# Fitting a minibinder to an SRPBCC domain-containing protein

Let's begin with the surface the binder covered. Our target, an SRPBCC domain-containing protein from Actinomycetota, offered an exposed strand edge, with a neighboring loop and helices rich in lysine or arginine. A 71-residue minibinder lay across it.

The target sequence: MSHDVRVARLIDGSPEEVFHAFTTPGGQEALYGQQESGWVVRSQCELRVGGEWTVDFGPSRRELYRHRHVFQVIDRPRRILASTTETRLDGTTLRFESEFRFEARGKKTLMTMTQRGLLTAELREEHRRGVPNALARLDRHLRLSRSLTQAQHDPNPLSGRSWGPRRR

The starting binder: MTVEELAGMSAEEMRAFAAEYEDESLILSEEAFEAFMANAAALDDALDDYDPDVVYDDDDGTVTVRFTRRR

In the starting model, the binder's second strand paired with the target's strand at Arg6 and Ala8. Its third helix and the following loop presented acidic side chains to target Arg6, Arg105, Lys107 and Lys108.

All structures and binding changes here were predicted by computer, not observed in experiments. Each mutant was compared with the baseline, meaning the best design up to that point, and every swap was in the binder.

## p.Asp59Tyr

We looked first at p.Asp59Tyr, which replaced a loop aspartate salt-bridged to target Arg124. The predicted call was reduced binding. The mutant could not be placed reliably, so the contacts left the cause open, and the starting design stayed.

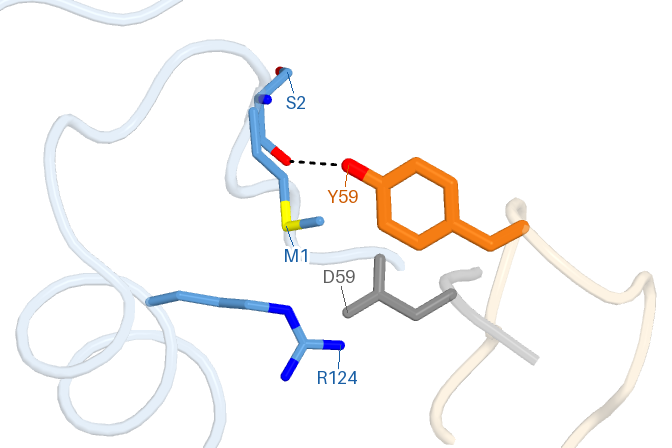
The p.Asp59Tyr swap, with the old side chain gray, the new one orange, and target Met1, Ser2 and Arg124 blue. In every panel, a dashed line is a polar contact in that particular model; only those that persist from model to model count as bonds in the text.

## p.Asp58Tyr

Next door, binder Asp58 paired with target Arg6 but sat near the like-charged Asp4. The predicted effect of p.Asp58Tyr on binding was neutral. The binder adopted a different pose, with Tyr58 making a backbone hydrogen bond to Arg6 and resting against Arg6 and Ala8. These contacts may have offset the lost salt bridge. The baseline stood.

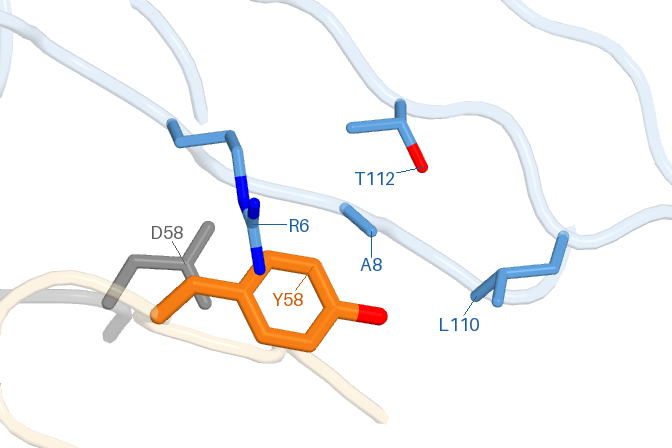
The p.Asp58Tyr swap near target Arg6, Ala8, Leu110 and Thr112, with the old binder laid onto the new pose.

## p.Met37His and p.Ala41Gly

On the third helix, Met37 touched target Leu10, and Ala41 touched target Arg105. With p.Met37His and p.Ala41Gly, the mutant was predicted to bind less strongly than the baseline. No dependable pose emerged. Histidine is more polar than methionine and glycine loosens helices, so either could have contributed.

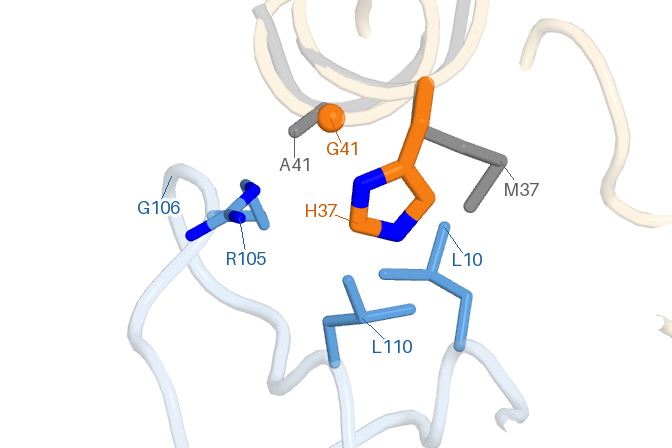
The p.Met37His and p.Ala41Gly mutant laid onto the earlier pose, near target Leu10, Arg105, Gly106 and Leu110.

## p.Glu34Gln

On the same helix, Glu34 formed a salt bridge with target Arg105. Modelled binding with p.Glu34Gln worsened, and the binder's placement became uncertain. Glutamine keeps roughly the shape of glutamate without its charge, which suggested that the charge mattered here.

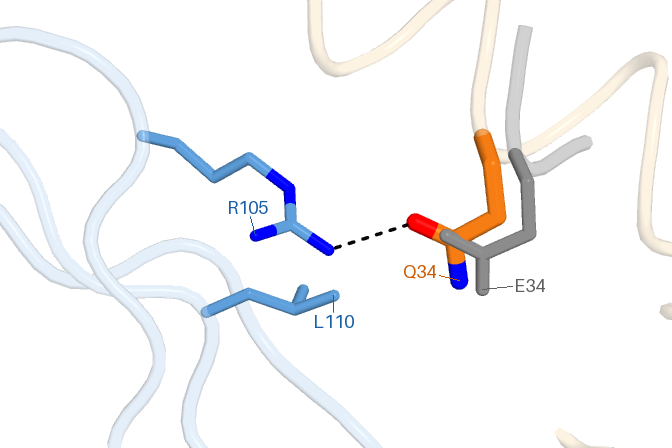
The p.Glu34Gln swap beside target Arg105 and Leu110.

## p.Met37Leu and p.Arg70Gln

Then came p.Met37Leu, at the helix contact with target Leu10, and p.Arg70Gln, at a loop arginine lying against target Arg143. The prediction was greatly enhanced binding, and this mutant became the baseline.

Leu37 nestled against target Arg105 and Leu110, while Gln70 kept the Arg143 contact. Binder Leu47 gained a hydrogen bond from its backbone to target Lys108, and binder Pro52 gained a backbone pairing with target Leu10. Better nonpolar packing and relief of charge repulsion were both plausible, but neither swap was tested alone.

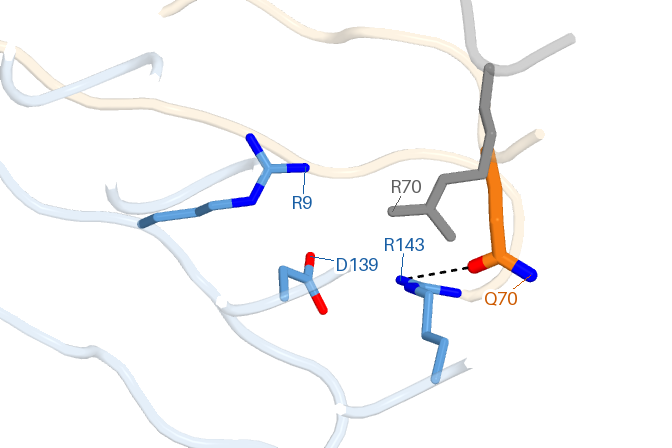
The p.Arg70Gln swap with target Arg9, Asp139 and Arg143.

## p.Leu37Trp and p.Arg71Trp

Here p.Leu37Trp replaced the leucine against target Arg105 and Leu110, and p.Arg71Trp replaced the terminal residue, which had no lasting contact. The computed effect on binding was severely detrimental. The complex had no trustworthy arrangement. Tryptophan may have crowded position 37, although the other swap could not be cleared.

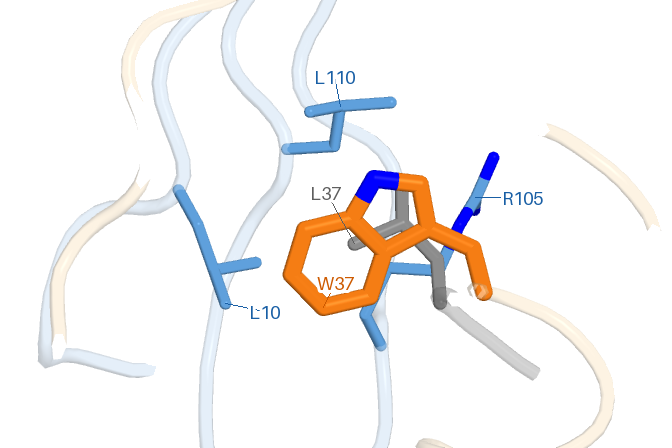
The p.Leu37Trp swap among target Leu10, Arg105 and Leu110.

## p.Ala41Lys and p.Asp58Tyr

Helix residue Ala41 still touched target Arg105, and loop residue Asp58 still paired with target Arg6. The mutant carrying p.Ala41Lys and p.Asp58Tyr was expected to bind far less strongly than the baseline, and it could not be positioned with confidence. Lysine might have repelled Arg105, but the tyrosine had been tolerated only in another background and pose, so both remained suspects.

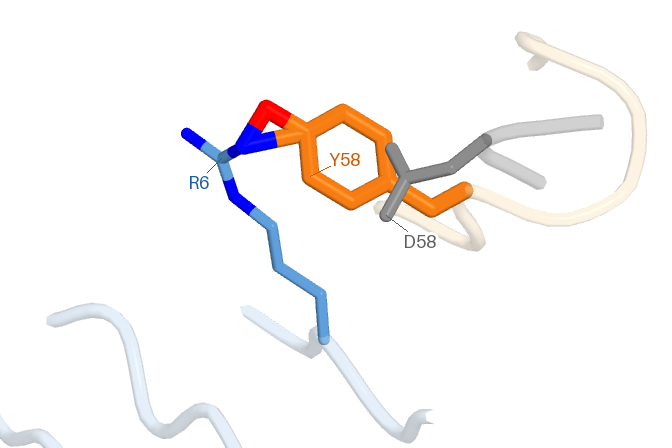
The p.Asp58Tyr swap beside target Arg6.

## p.Leu47Gln and p.Gln70Glu

In the binder's loops, Leu47 hydrogen-bonded through its backbone to target Lys108, and Gln70 leaned on target Arg143. Predicted binding with p.Leu47Gln and p.Gln70Glu worsened sharply. Gln47 had no persistent partner, and Glu70 lay against target Ala136. You might have expected glutamate to pair with Arg143, but no such bridge appeared. Apparently, a nearby opposite charge was not enough.

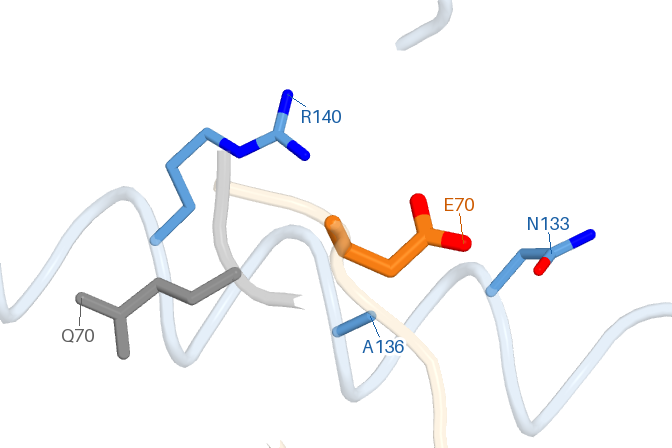
The p.Gln70Glu swap near target Asn133, Ala136 and Arg140, with the old binder laid onto the new pose.

## p.Pro52Val

We turned to p.Pro52Val, in the second strand, where proline touched target Leu10 and hydrogen-bonded to its backbone. The predicted call was much stronger binding, and Val52 joined Leu37 and Gln70 in the baseline.

Valine kept the same contacts, while the bond from binder Leu47 to Lys108 and the contact from binder Tyr56 to Ala8 disappeared. The contacts therefore did not explain the gain. Valine suits a strand much better than proline does, so it may have steadied the pairing.

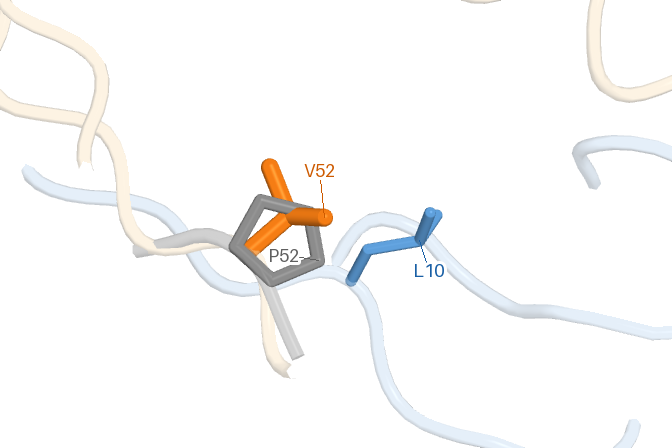
The p.Pro52Val swap beside target Leu10.

## p.Leu37Trp and p.Asp44Trp

Leu37 sat against target Arg105 and Leu110, and loop residue Asp44 bridged to target Lys107. The modelled effect of p.Leu37Trp with p.Asp44Trp was strongly unfavorable. Trp37 only grazed Leu110, and Trp44 met target Gly106. Binder Glu34, Ala41 and Asp48 lost their contacts with Arg105 and Lys108, though binder Asp57 gained a salt bridge to target Arg128. The added bulk probably pushed the helix and loop out of place.

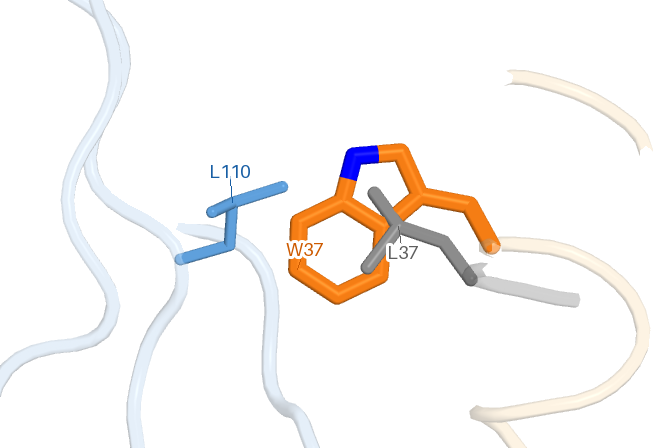
The p.Leu37Trp swap near target Leu110, with the old binder laid onto the new pose.

## p.Tyr21Trp

Tyr21, in the second helix, had no regular contact with the target. The p.Tyr21Trp mutant was predicted to bind about as strongly as the baseline. Tryptophan found no partner either, which likely explained the result, and it was not kept.

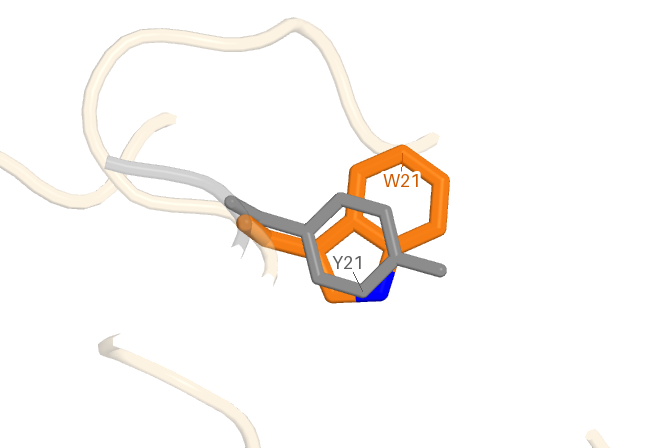
The p.Tyr21Trp swap, with no target residue close enough to draw.

## p.Ser25Asp

Loop residue Ser25 also lay off the interface. Computed binding with p.Ser25Asp held, and so did the baseline. The new negative charge was presumably too far from the target's basic residues to help.

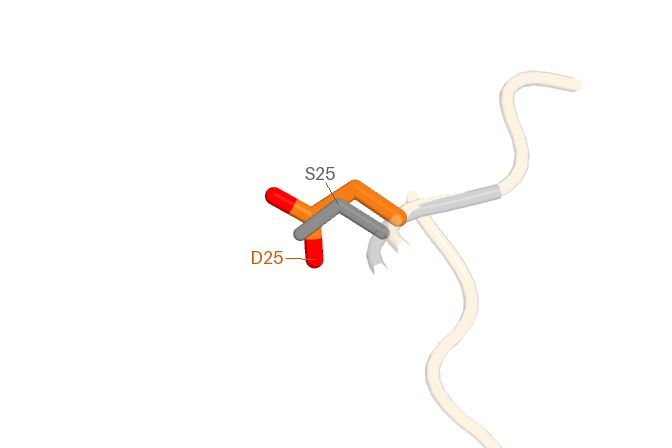
The p.Ser25Asp swap, with no target residue within drawing range.

## p.Val52Tyr and p.Asp53Glu

Back on the strand, we looked at p.Val52Tyr and p.Asp53Glu. Val52 paired with target Leu10, and Asp53 formed a salt bridge with target Arg9. The prediction was greatly reduced binding. Tyr52 preserved the Leu10 contacts, but Glu53 merely brushed target Ala8, Arg9 and Pro132. The longer acid may have misplaced its charge, or the tyrosine may have disturbed its neighbor.

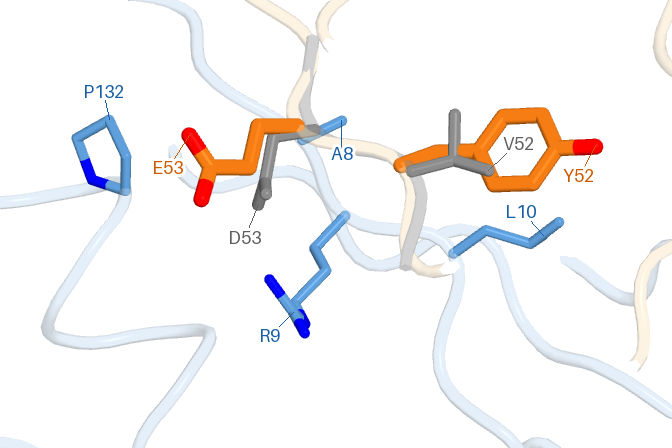
The p.Val52Tyr and p.Asp53Glu swaps with target Ala8, Arg9, Leu10 and Pro132.

## p.Val3Pro

Val3 sat in the first helix, clear of the target. The predicted effect of p.Val3Pro was neutral, and it was set aside. Pro3 stayed out of contact, and helices often tolerate proline near their start. Elsewhere, binder Asp44 gained contacts with target Gly106 and the Lys107 backbone, Asp48 approached the like-charged target Asp12, and Ala41 left target Arg105, apparently with little net effect.

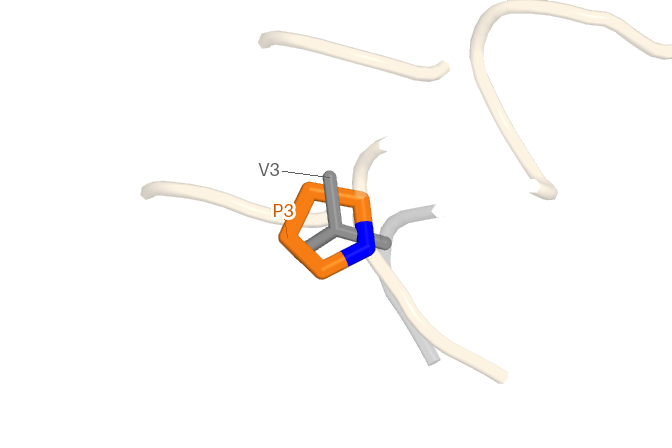
The p.Val3Pro swap, with no target residue near enough to show.

## p.Leu37Arg and p.Asp44Glu

This mutant combined p.Leu37Arg, at the helix contact with target Arg105 and Leu110, and p.Asp44Glu, at the loop's salt bridge to target Lys107. It was predicted to bind far more weakly than the baseline. Arg37 kept both neighbors but put positive charge beside Arg105, which lost its bridge to binder Glu34. Glu44 scarcely reached Gly106 and Lys107. Repulsion and a poorly fitting longer acid could both have contributed.

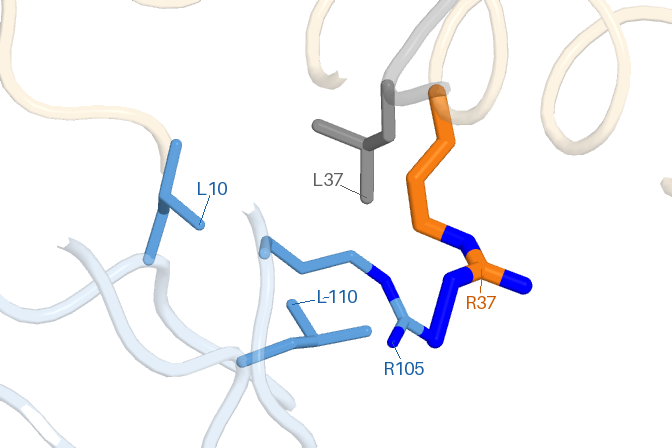
The p.Leu37Arg swap among target Leu10, Arg105 and Leu110.

## p.Ala18Ile and p.Glu30Ile

Ala18, in the second helix, had no stable contact, whereas Glu30, in the third, bridged to target Arg6. Modelled binding with p.Ala18Ile and p.Glu30Ile held, leaving the baseline unchanged. Neither isoleucine engaged the target. That bridge therefore seemed dispensable, perhaps because binder Asp58 also paired with Arg6.

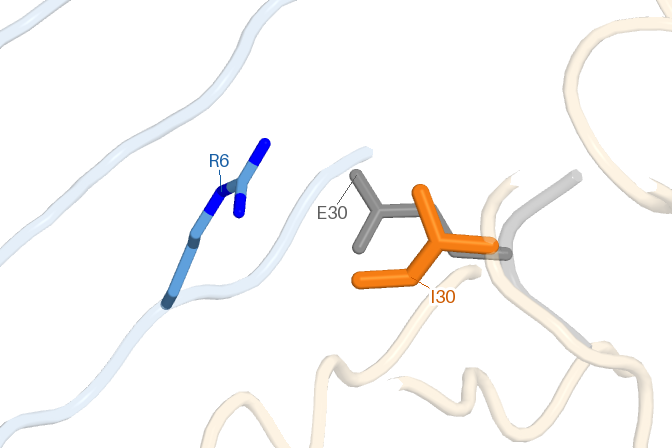
The p.Glu30Ile swap beside target Arg6.

## p.Ala35Gly and p.Asp45Glu

We next considered p.Ala35Gly, in the third helix, and p.Asp45Glu, in the following loop, where neither original residue consistently touched the target. The predicted call was essentially no change, and neither swap was kept. Both positions remained disengaged, the likely reason. Binder Asp44 again picked up target Gly106 and the Lys107 backbone, while Ala41 lost target Arg105.

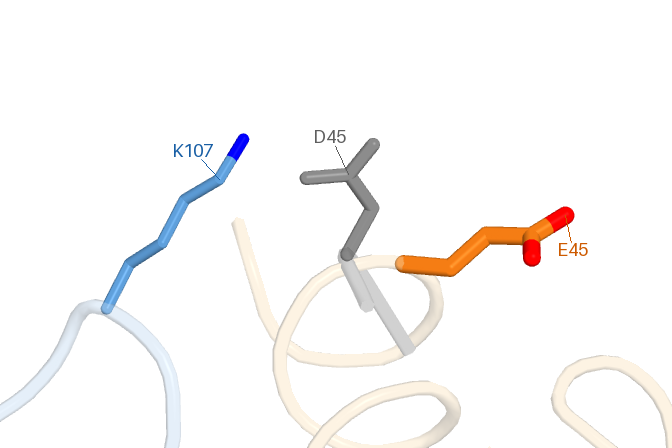
The p.Asp45Glu swap near target Lys107.

## p.Asp59His

In this baseline, loop residue Asp59 only skimmed target Arg124. The computed effect of p.Asp59His was neutral, and aspartate stayed. Histidine made no sustained contact, but there was probably little left to lose. The earlier tyrosine had replaced an aspartate that still formed a salt bridge, which might explain the difference.

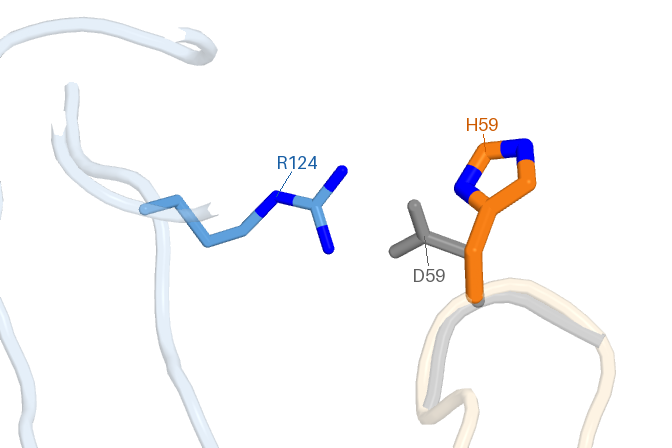
The p.Asp59His swap near target Arg124.

## What this target wanted from a binder

The best design carried p.Met37Leu, p.Pro52Val and p.Arg70Gln. It was predicted to bind far better than the start, with a confidently modelled interface.

Its sequence: MTVEELAGMSAEEMRAFAAEYEDESLILSEEAFEAFLANAAALDDALDDYDVDVVYDDDDGTVTVRFTRQR

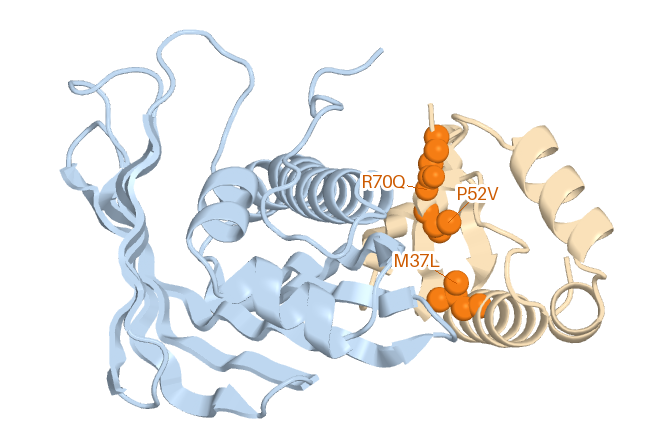
The final complex, with the target pale blue, the binder pale orange, and side chains that differ from the start as orange spheres.

So what did the predictions favor? At the center was a strand, with binder Val52, Val54 and Tyr56 pairing along target Leu10, Ala8 and Arg6. Valine over proline at position 52 was the only gain traced to a single swap. On either side, the predictions favored a medium-sized nonpolar leucine at 37 and a neutral glutamine at 70, which arrived together, and a small alanine remained at 41.

Around that core, binder Glu34, Asp44, Asp48 and Asp58 met target Arg105, Lys107, Lys108 and Arg6, respectively, while Asp51 and Asp53 met Arg9. The case for a negative charge was cleanest at 34, whereas Glu30 and, eventually, Asp59 looked replaceable.

The predictions disfavored mutants with aromatic or positive residues at 37, glycine or lysine at 41, tryptophan at 44, tyrosine at 52, glutamine at 47, or glutamate at 44, 53 or 70, though all that evidence came from paired swaps. Changes confined to positions off the interface did little. On this basic surface, the models favored a regular strand and acids of suitable length and position.